Side chains at the interface between a minibinder and HypA

A phenylalanine projects from a helix of HypA, a hydrogenase maturation factor from Dechloromonas aromatica, and an 80-residue minibinder gathers its helices around the ring. The binder also pairs a strand with the target's last strand. All structures and binding outcomes here are computed predictions, and none comes from an experiment.

Target sequence: MHEMSLAEGVLQLVEDTARRESASRVKLVVLEIGRLSSVEPEAIKFCFEAVTHGSIAQGAALEIIAVPGAGWCMQCAETVPMTELYGACPTCGSHQVQPTGGTEMRVKEIEIE

Starting binder sequence: QIQRIRFEDFTFPANAPLTDAELDRNFAAFFARVKKVDLTREPNRTLLWIARLWKRQFRSKKALEILDDMERYALRKLAE

Modelled complex:
């Protein structure tokens, strides 16, 4: 996944939200990033600084919360922790594990003024 | 007034593919912006690392050409 396009999407959401609230500035953006995603935290931080320059979000802090991976093991019929997308179920060793969490990035909250 | 706004269910498809045209535009726009703005903390080292990271992830010919330009630019700036 391309961190630049994600950073632009975050900026658009944040700008739209801040303007709806008549904010003059965005101070903080809190992201949740799944450990099973291809998103590199340091890359998205750099992209975010670049895209926010000259915007209402320029200078905003970017906080990143890591979200653990989870998957449905078809053999065990239960949710198990996943550390990598194509990893084995830690209980039974099956690779028939469908990711159910930790694959996405989301905006959790922003702080505005 | 300081205000916190929480988002209950706003996710980005972090693994969703982009079209070649979207990639080309985004890489070109990113590179142009990085060259124009004063970025913090070692921007040329970070740009080099990012170019190499993205070259491992993308196979579009045009995207790879832009990423090669980014890598060469970063190496030149680091040598100055």

Each trial makes substitutions in the parent sequence, the best binder so far.

Trial 1 changes I to R at position 2, F to E at 10, L to E at 39 and F to A at 58. On the target, the old residues touch, respectively, E111; L13; F46, E49 and A50; and H2. The variant is predicted to bind more weakly. Binder R2 forms a salt bridge with target E111 but nears the like-charged K27, while positions 39 and 58 lose contact; any of these may contribute.

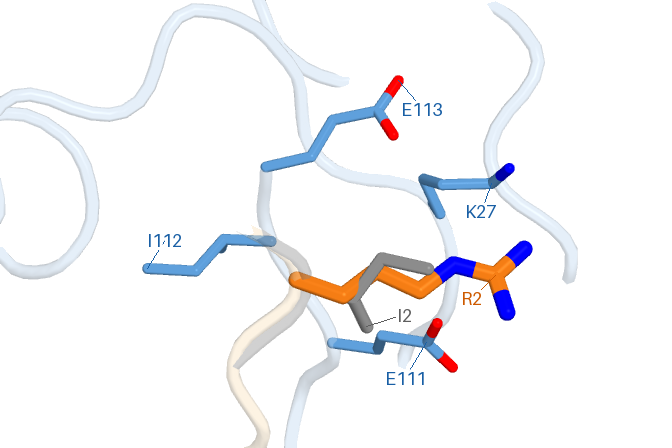
I to R at position 2, with the old side chain gray, the new one orange, and target K27 and E111 blue. Only one of the repeated predictions is pictured each time, with dashes for its possible hydrogen bonds; some don't hold up in repeat predictions, and the text doesn't count them.

Trial 2 changes I to R at position 5, A to F at 14 and V to L at 34. The isoleucine lies against target T17, E21 and I112, the alanine grazes target L6, and the valine meets target F46. The calculation disfavors the set. Binder F14 gains broad contact, but reduced packing on target I112 and F46 may outweigh it.

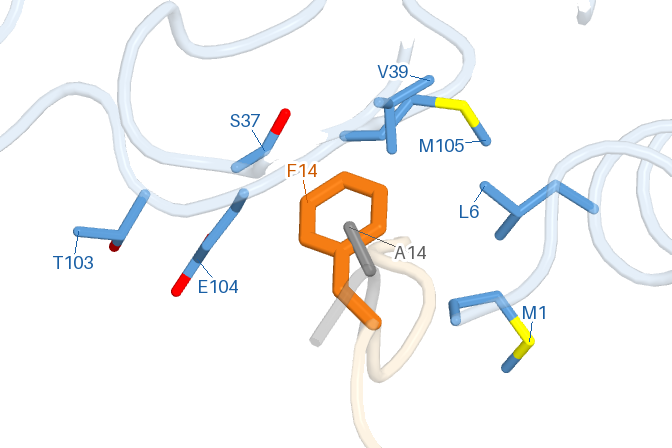
A to F at position 14, with target M1, L6, V39 and M105.

Trial 3 changes N to D at position 26, which only brushes target H2, M4 and S5. Predicted binding is far weaker. The aspartate rests against target M4, while binder V34 and L39 lose packing. A charge beside methionine could be costly, but the contacts do not explain so large a loss.

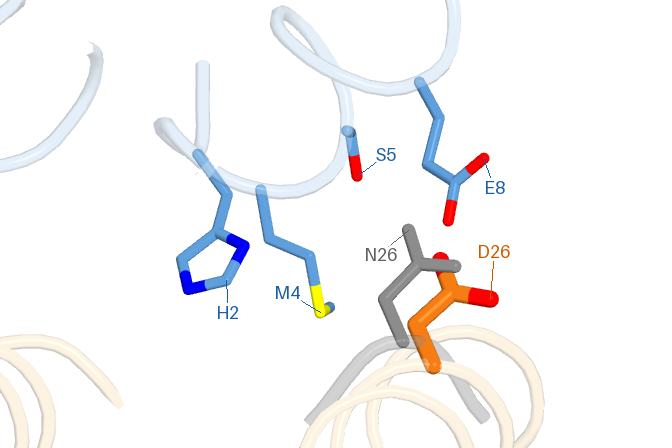
N to D at position 26, with target H2, M4, S5 and E8.

Trial 4 changes R to E at position 6, N to F at 26, F to V at 27 and T to M at 46. The old residues meet target E109, M4 (lightly), H2 and F46, respectively. This is a far poorer predicted binder. No reliable placement on the target emerges, so the cause stays unknown.

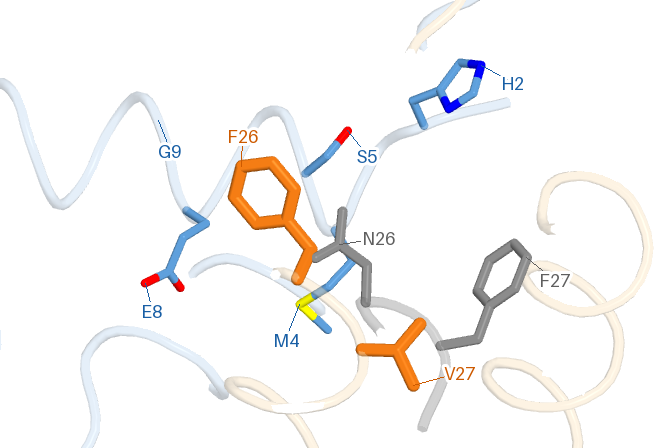
N to F at position 26 and F to V at 27, with target H2, M4 and S5.

Trial 5 changes F to L at position 12, a loop residue nestled among target L6, G9, V10, M105 and V107. The substitution is predicted to impair binding. Leucine keeps the backbone hydrogen bond to target M105 but misses V10 and V107, suggesting that this hydrophobic pocket needs a larger side chain.

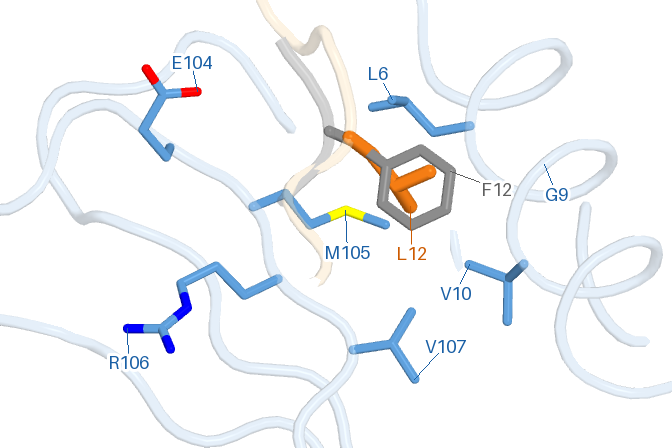
F to L at position 12, with target L6, V10, M105 and V107.

Trial 6 changes V to I at position 37, in a loop touching target H53. It is predicted to be harmful. Isoleucine adds contact with target A50, so local packing offers no clear explanation.

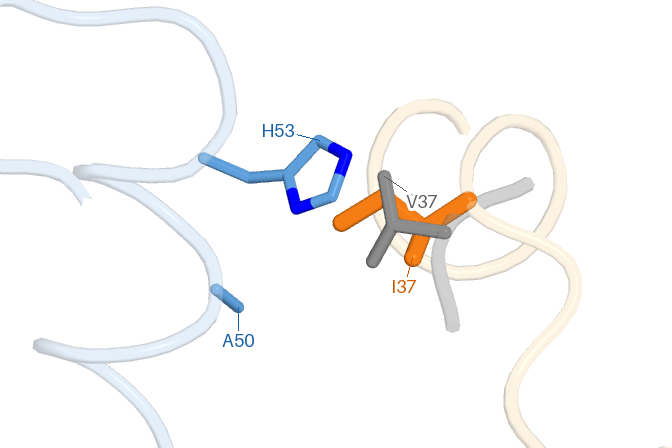
V to I at position 37, with target A50 and H53.

Trial 7 changes F to L at position 30, where the first helix meets target M4, F46 and C47. The variant is predicted to bind more tightly and becomes the parent sequence. Leucine keeps those partners, and binder A14, L18 and N26 gain contacts at the target's N-terminus. The smaller side chain may let the helix settle closer.

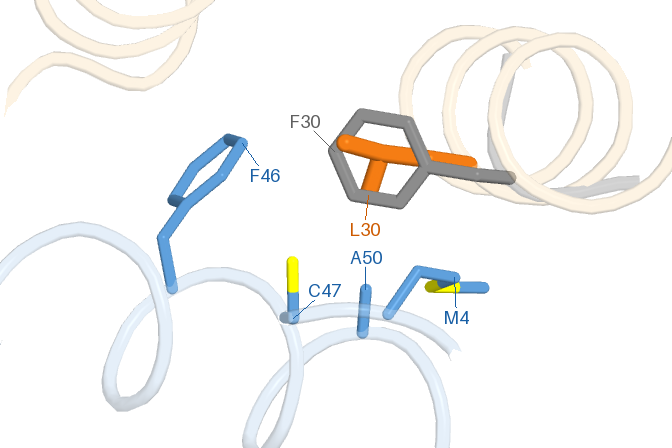
F to L at position 30, with target M4, F46 and C47.

Trial 8 changes Q to K at position 3, E to K at 8 and F to A at 10. On the target, the glutamine bonds to E21 and I112, the glutamate's backbone to R106, and the ring touches L13. The calculation favors the set, and it is carried forward. Binder K3 forms a salt bridge with target E21, and binder A10 keeps the backbone bond to target V107. Charge pairing may help, though no substitution is tested alone.

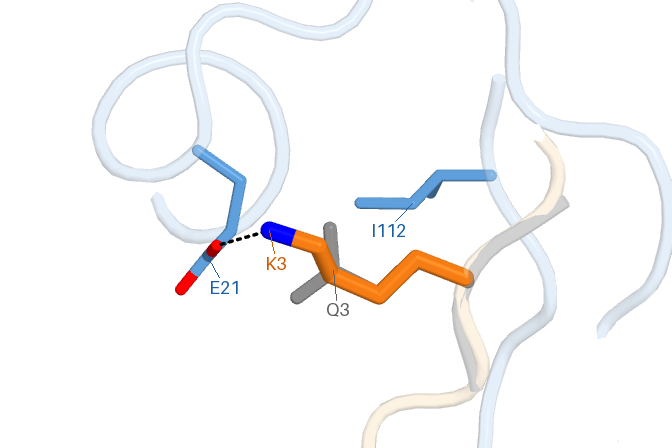
Q to K at position 3, with target E21 and I112.

Trial 9 changes A to E at position 16, L to Q at 23, V to L at 37 and P to Q at 43. The old residues meet target H2, M1, H53 and, faintly, F46. Predicted binding improves slightly, and all four enter the parent sequence. Binder L37 adds target A50, and binder Q43 hydrogen-bonds to target E49. Either may help, although isoleucine also reaches that alanine in trial 6 without benefit.

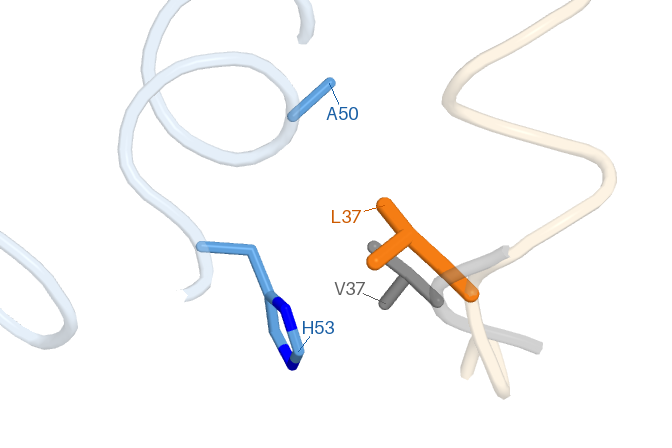
V to L at position 37, with target A50 and H53.

Trial 10 changes F to A at position 12, L to H at 18, N to I at 26 and R to M at 33. On the target, these contact the L6 pocket; H2; M1, M4 and S5; and A50 and V51. The calculation strongly disfavors the variant. Binder A12 retains only its backbone bond, and the other three also lose contacts. The emptied pocket probably contributes, in line with trial 5.

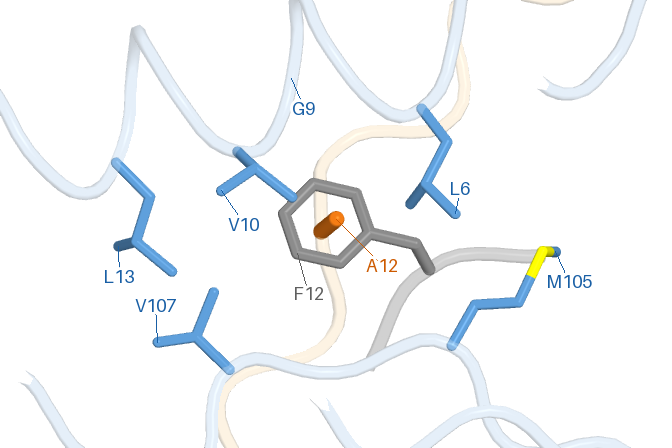
F to A at position 12, with target L6, V10, L13 and M105.

Trial 11 changes F to Y at position 12, A to T at 14, N to Q at 15 and F to I at 27. The first fills the pocket, the next two bond to target S38, and the last touches target M1. Predicted binding is about the same. Binder I27 loses contact, but tyrosine stays in the pocket and bonds to the backbone of target G9, suggesting that another aromatic ring can serve.

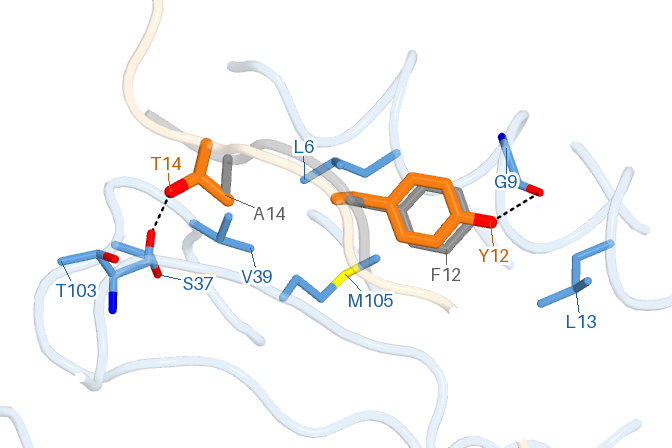
F to Y at position 12 and A to T at 14, with target L6, G9, T103 and M105.

Trial 12 changes F to A at position 58, a loop residue against target M1. The substitution is predicted to be harmless but is not kept. Alanine makes no lasting contact, so the ring appears dispensable.

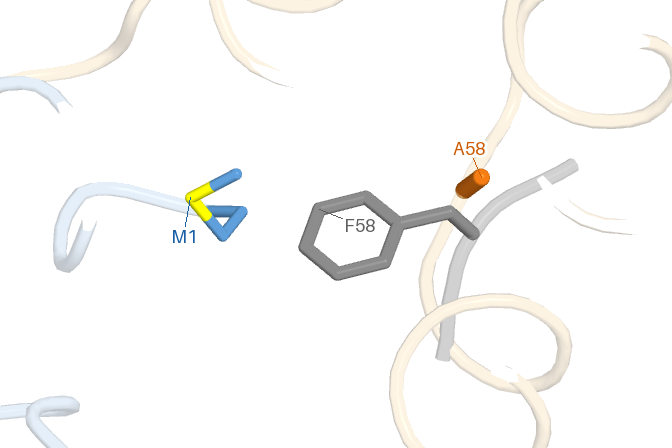
F to A at position 58, with target M1.

Trial 13 changes F to A at position 27, which touches target M1 from the first helix. Predicted binding hardly moves, and the parent sequence stands. The contact disappears, again suggesting that a single ring against this terminal methionine adds little.

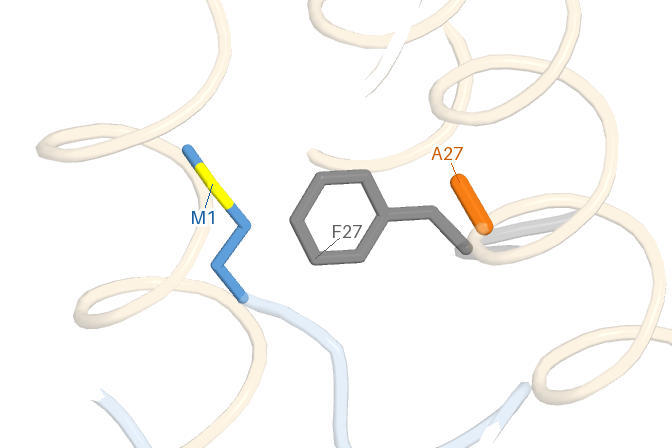
F to A at position 27, with target M1.

Trial 14 changes F to V at position 7, Q to F at 23 and R to V at 25. The ring spans target L13, T17 and V107 through I110, the glutamine grazes target M1, and the arginine pairs with target E8. The variant is predicted to bind far more weakly. Binder F23 gains packing, but V7 falls short of target T17 and I110, and the salt bridge at 25 is gone. Both losses plausibly matter.

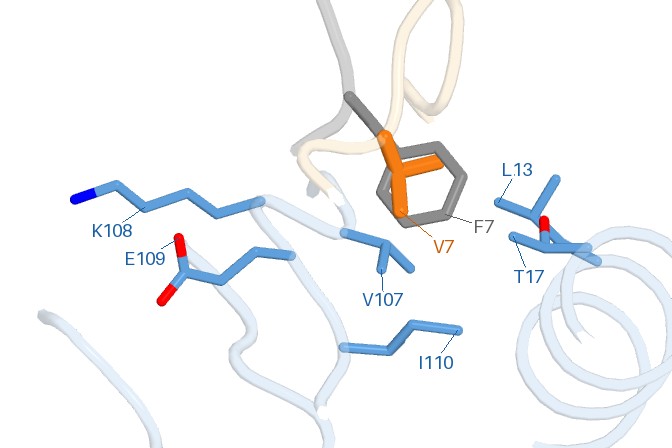
F to V at position 7, with target L13, T17 and I110.

Trial 15 changes R to H at position 33, T to E at 46 and I to G at 50. The arginine touches target A50 and V51, the threonine target F46, and the isoleucine target A43 and F46. The result is a poorer predicted binder. Histidine keeps its neighbors, but glycine loses contact and glutamate puts a charge against the target's ring, probably a poor match for that nonpolar surface.

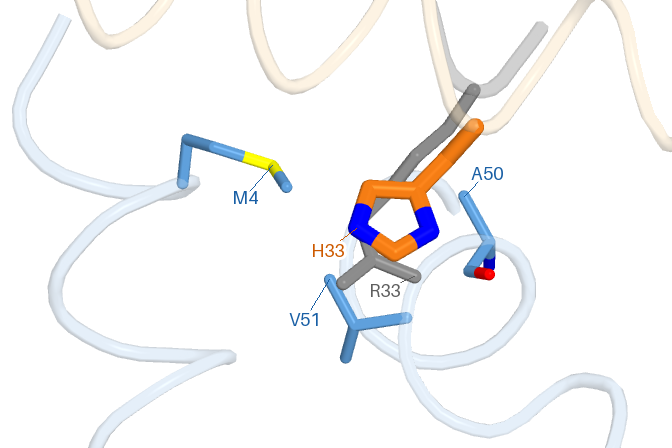
R to H at position 33, with target M4, A50 and V51.

Trial 16 changes F to G at position 7, A to L at 14, N to L at 15 and R to G at 25. On the target, the ring bridges helix and strand, the middle pair bond to S38, and the arginine pairs with E8. The set is predicted to impair binding. Both glycines lose contact, while the leucines pack around target T103, which may be why the loss is milder than in trial 14.

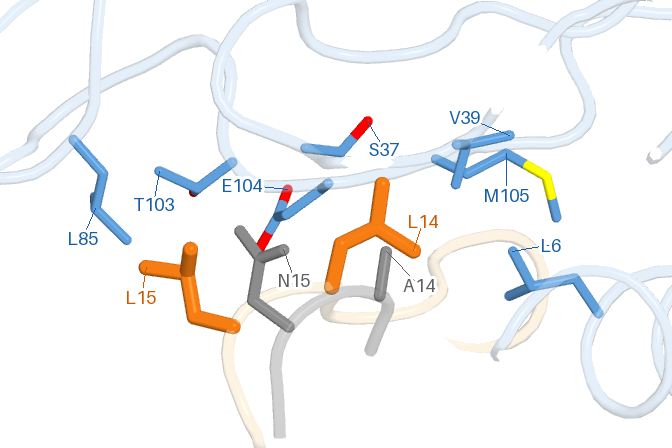
A to L at position 14 and N to L at 15, with target L6, L85 and T103.

Trial 17 changes T to R at position 11, L to Q at 18 and N to D at 26. On the target, these meet E104; H2; and M1, M4 and S5. The combination is predicted to be harmless and is not kept. Binder D26 loses the asparagine's hydrogen bonds, while the arginine pairs with target E104 and the glutamine bonds to target M1. These gains, or the altered parent sequence, may explain the contrast with trial 3.

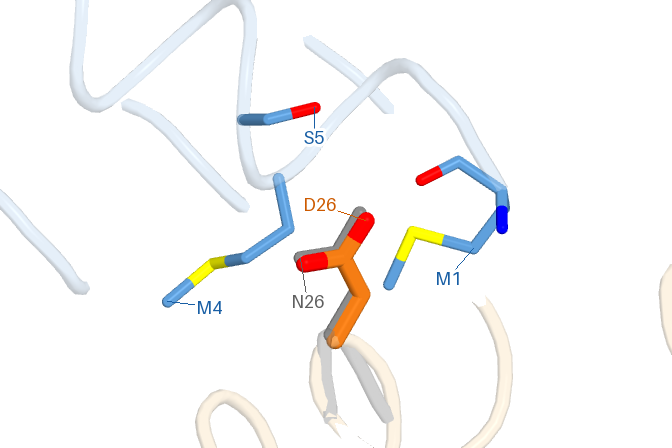
N to D at position 26, with target M1, M4 and S5.

Trial 18 changes L to E at position 47, on the second helix beside target F46. Predicted binding is essentially unchanged, and the parent sequence stays. Glutamate still touches the ring, perhaps through its nonpolar stem.

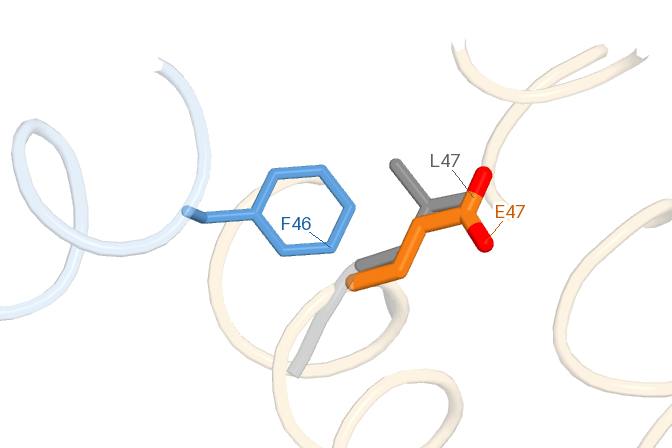
L to E at position 47, with target F46.

The best design is that of trial 9, which includes the substitutions from trials 7 and 8. It is a far better predicted binder than the start, with a confidently modelled interface.

Final binder sequence: QIKRIRFKDATFPANEPLTDAEQDRNFAALFARVKKLDLTREQNRTLLWIARLWKRQFRSKKALEILDDMERYALRKLAE

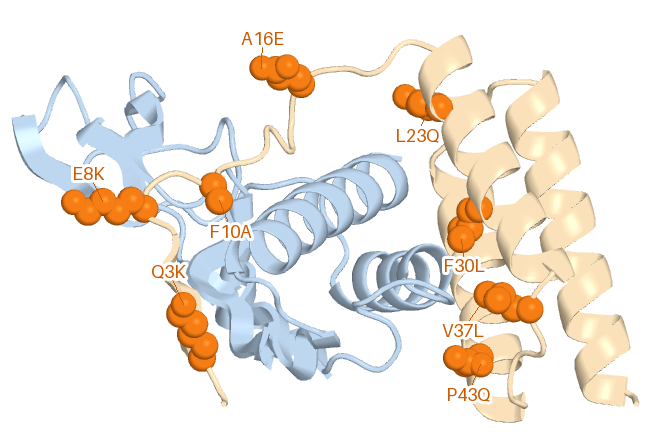
The final complex, with the target pale blue, the binder pale orange and side chains that differ from the start as orange spheres.

The predictions favor a binder strand whose backbone pairs with target K108, I110 and I112, with isoleucine at position 5 and phenylalanine at 7, followed by an aromatic ring at 12. Around target F46 they favor leucine over phenylalanine at position 30 and appear to favor hydrophobic side chains at 34, 39 and 50. Positive residues at 3 and 25 suit target E21 and E8. Of these preferences, only those at 12 and 30 rest on single substitutions.

The calculation argues against shrinking position 12 and probably 7, and against replacing valine with isoleucine at 37. Asparagine is safer than aspartate at 26, where the cost depends on context. Positions 27 and 58 each tolerate alanine, and 47 tolerates glutamate, with little change in predicted binding.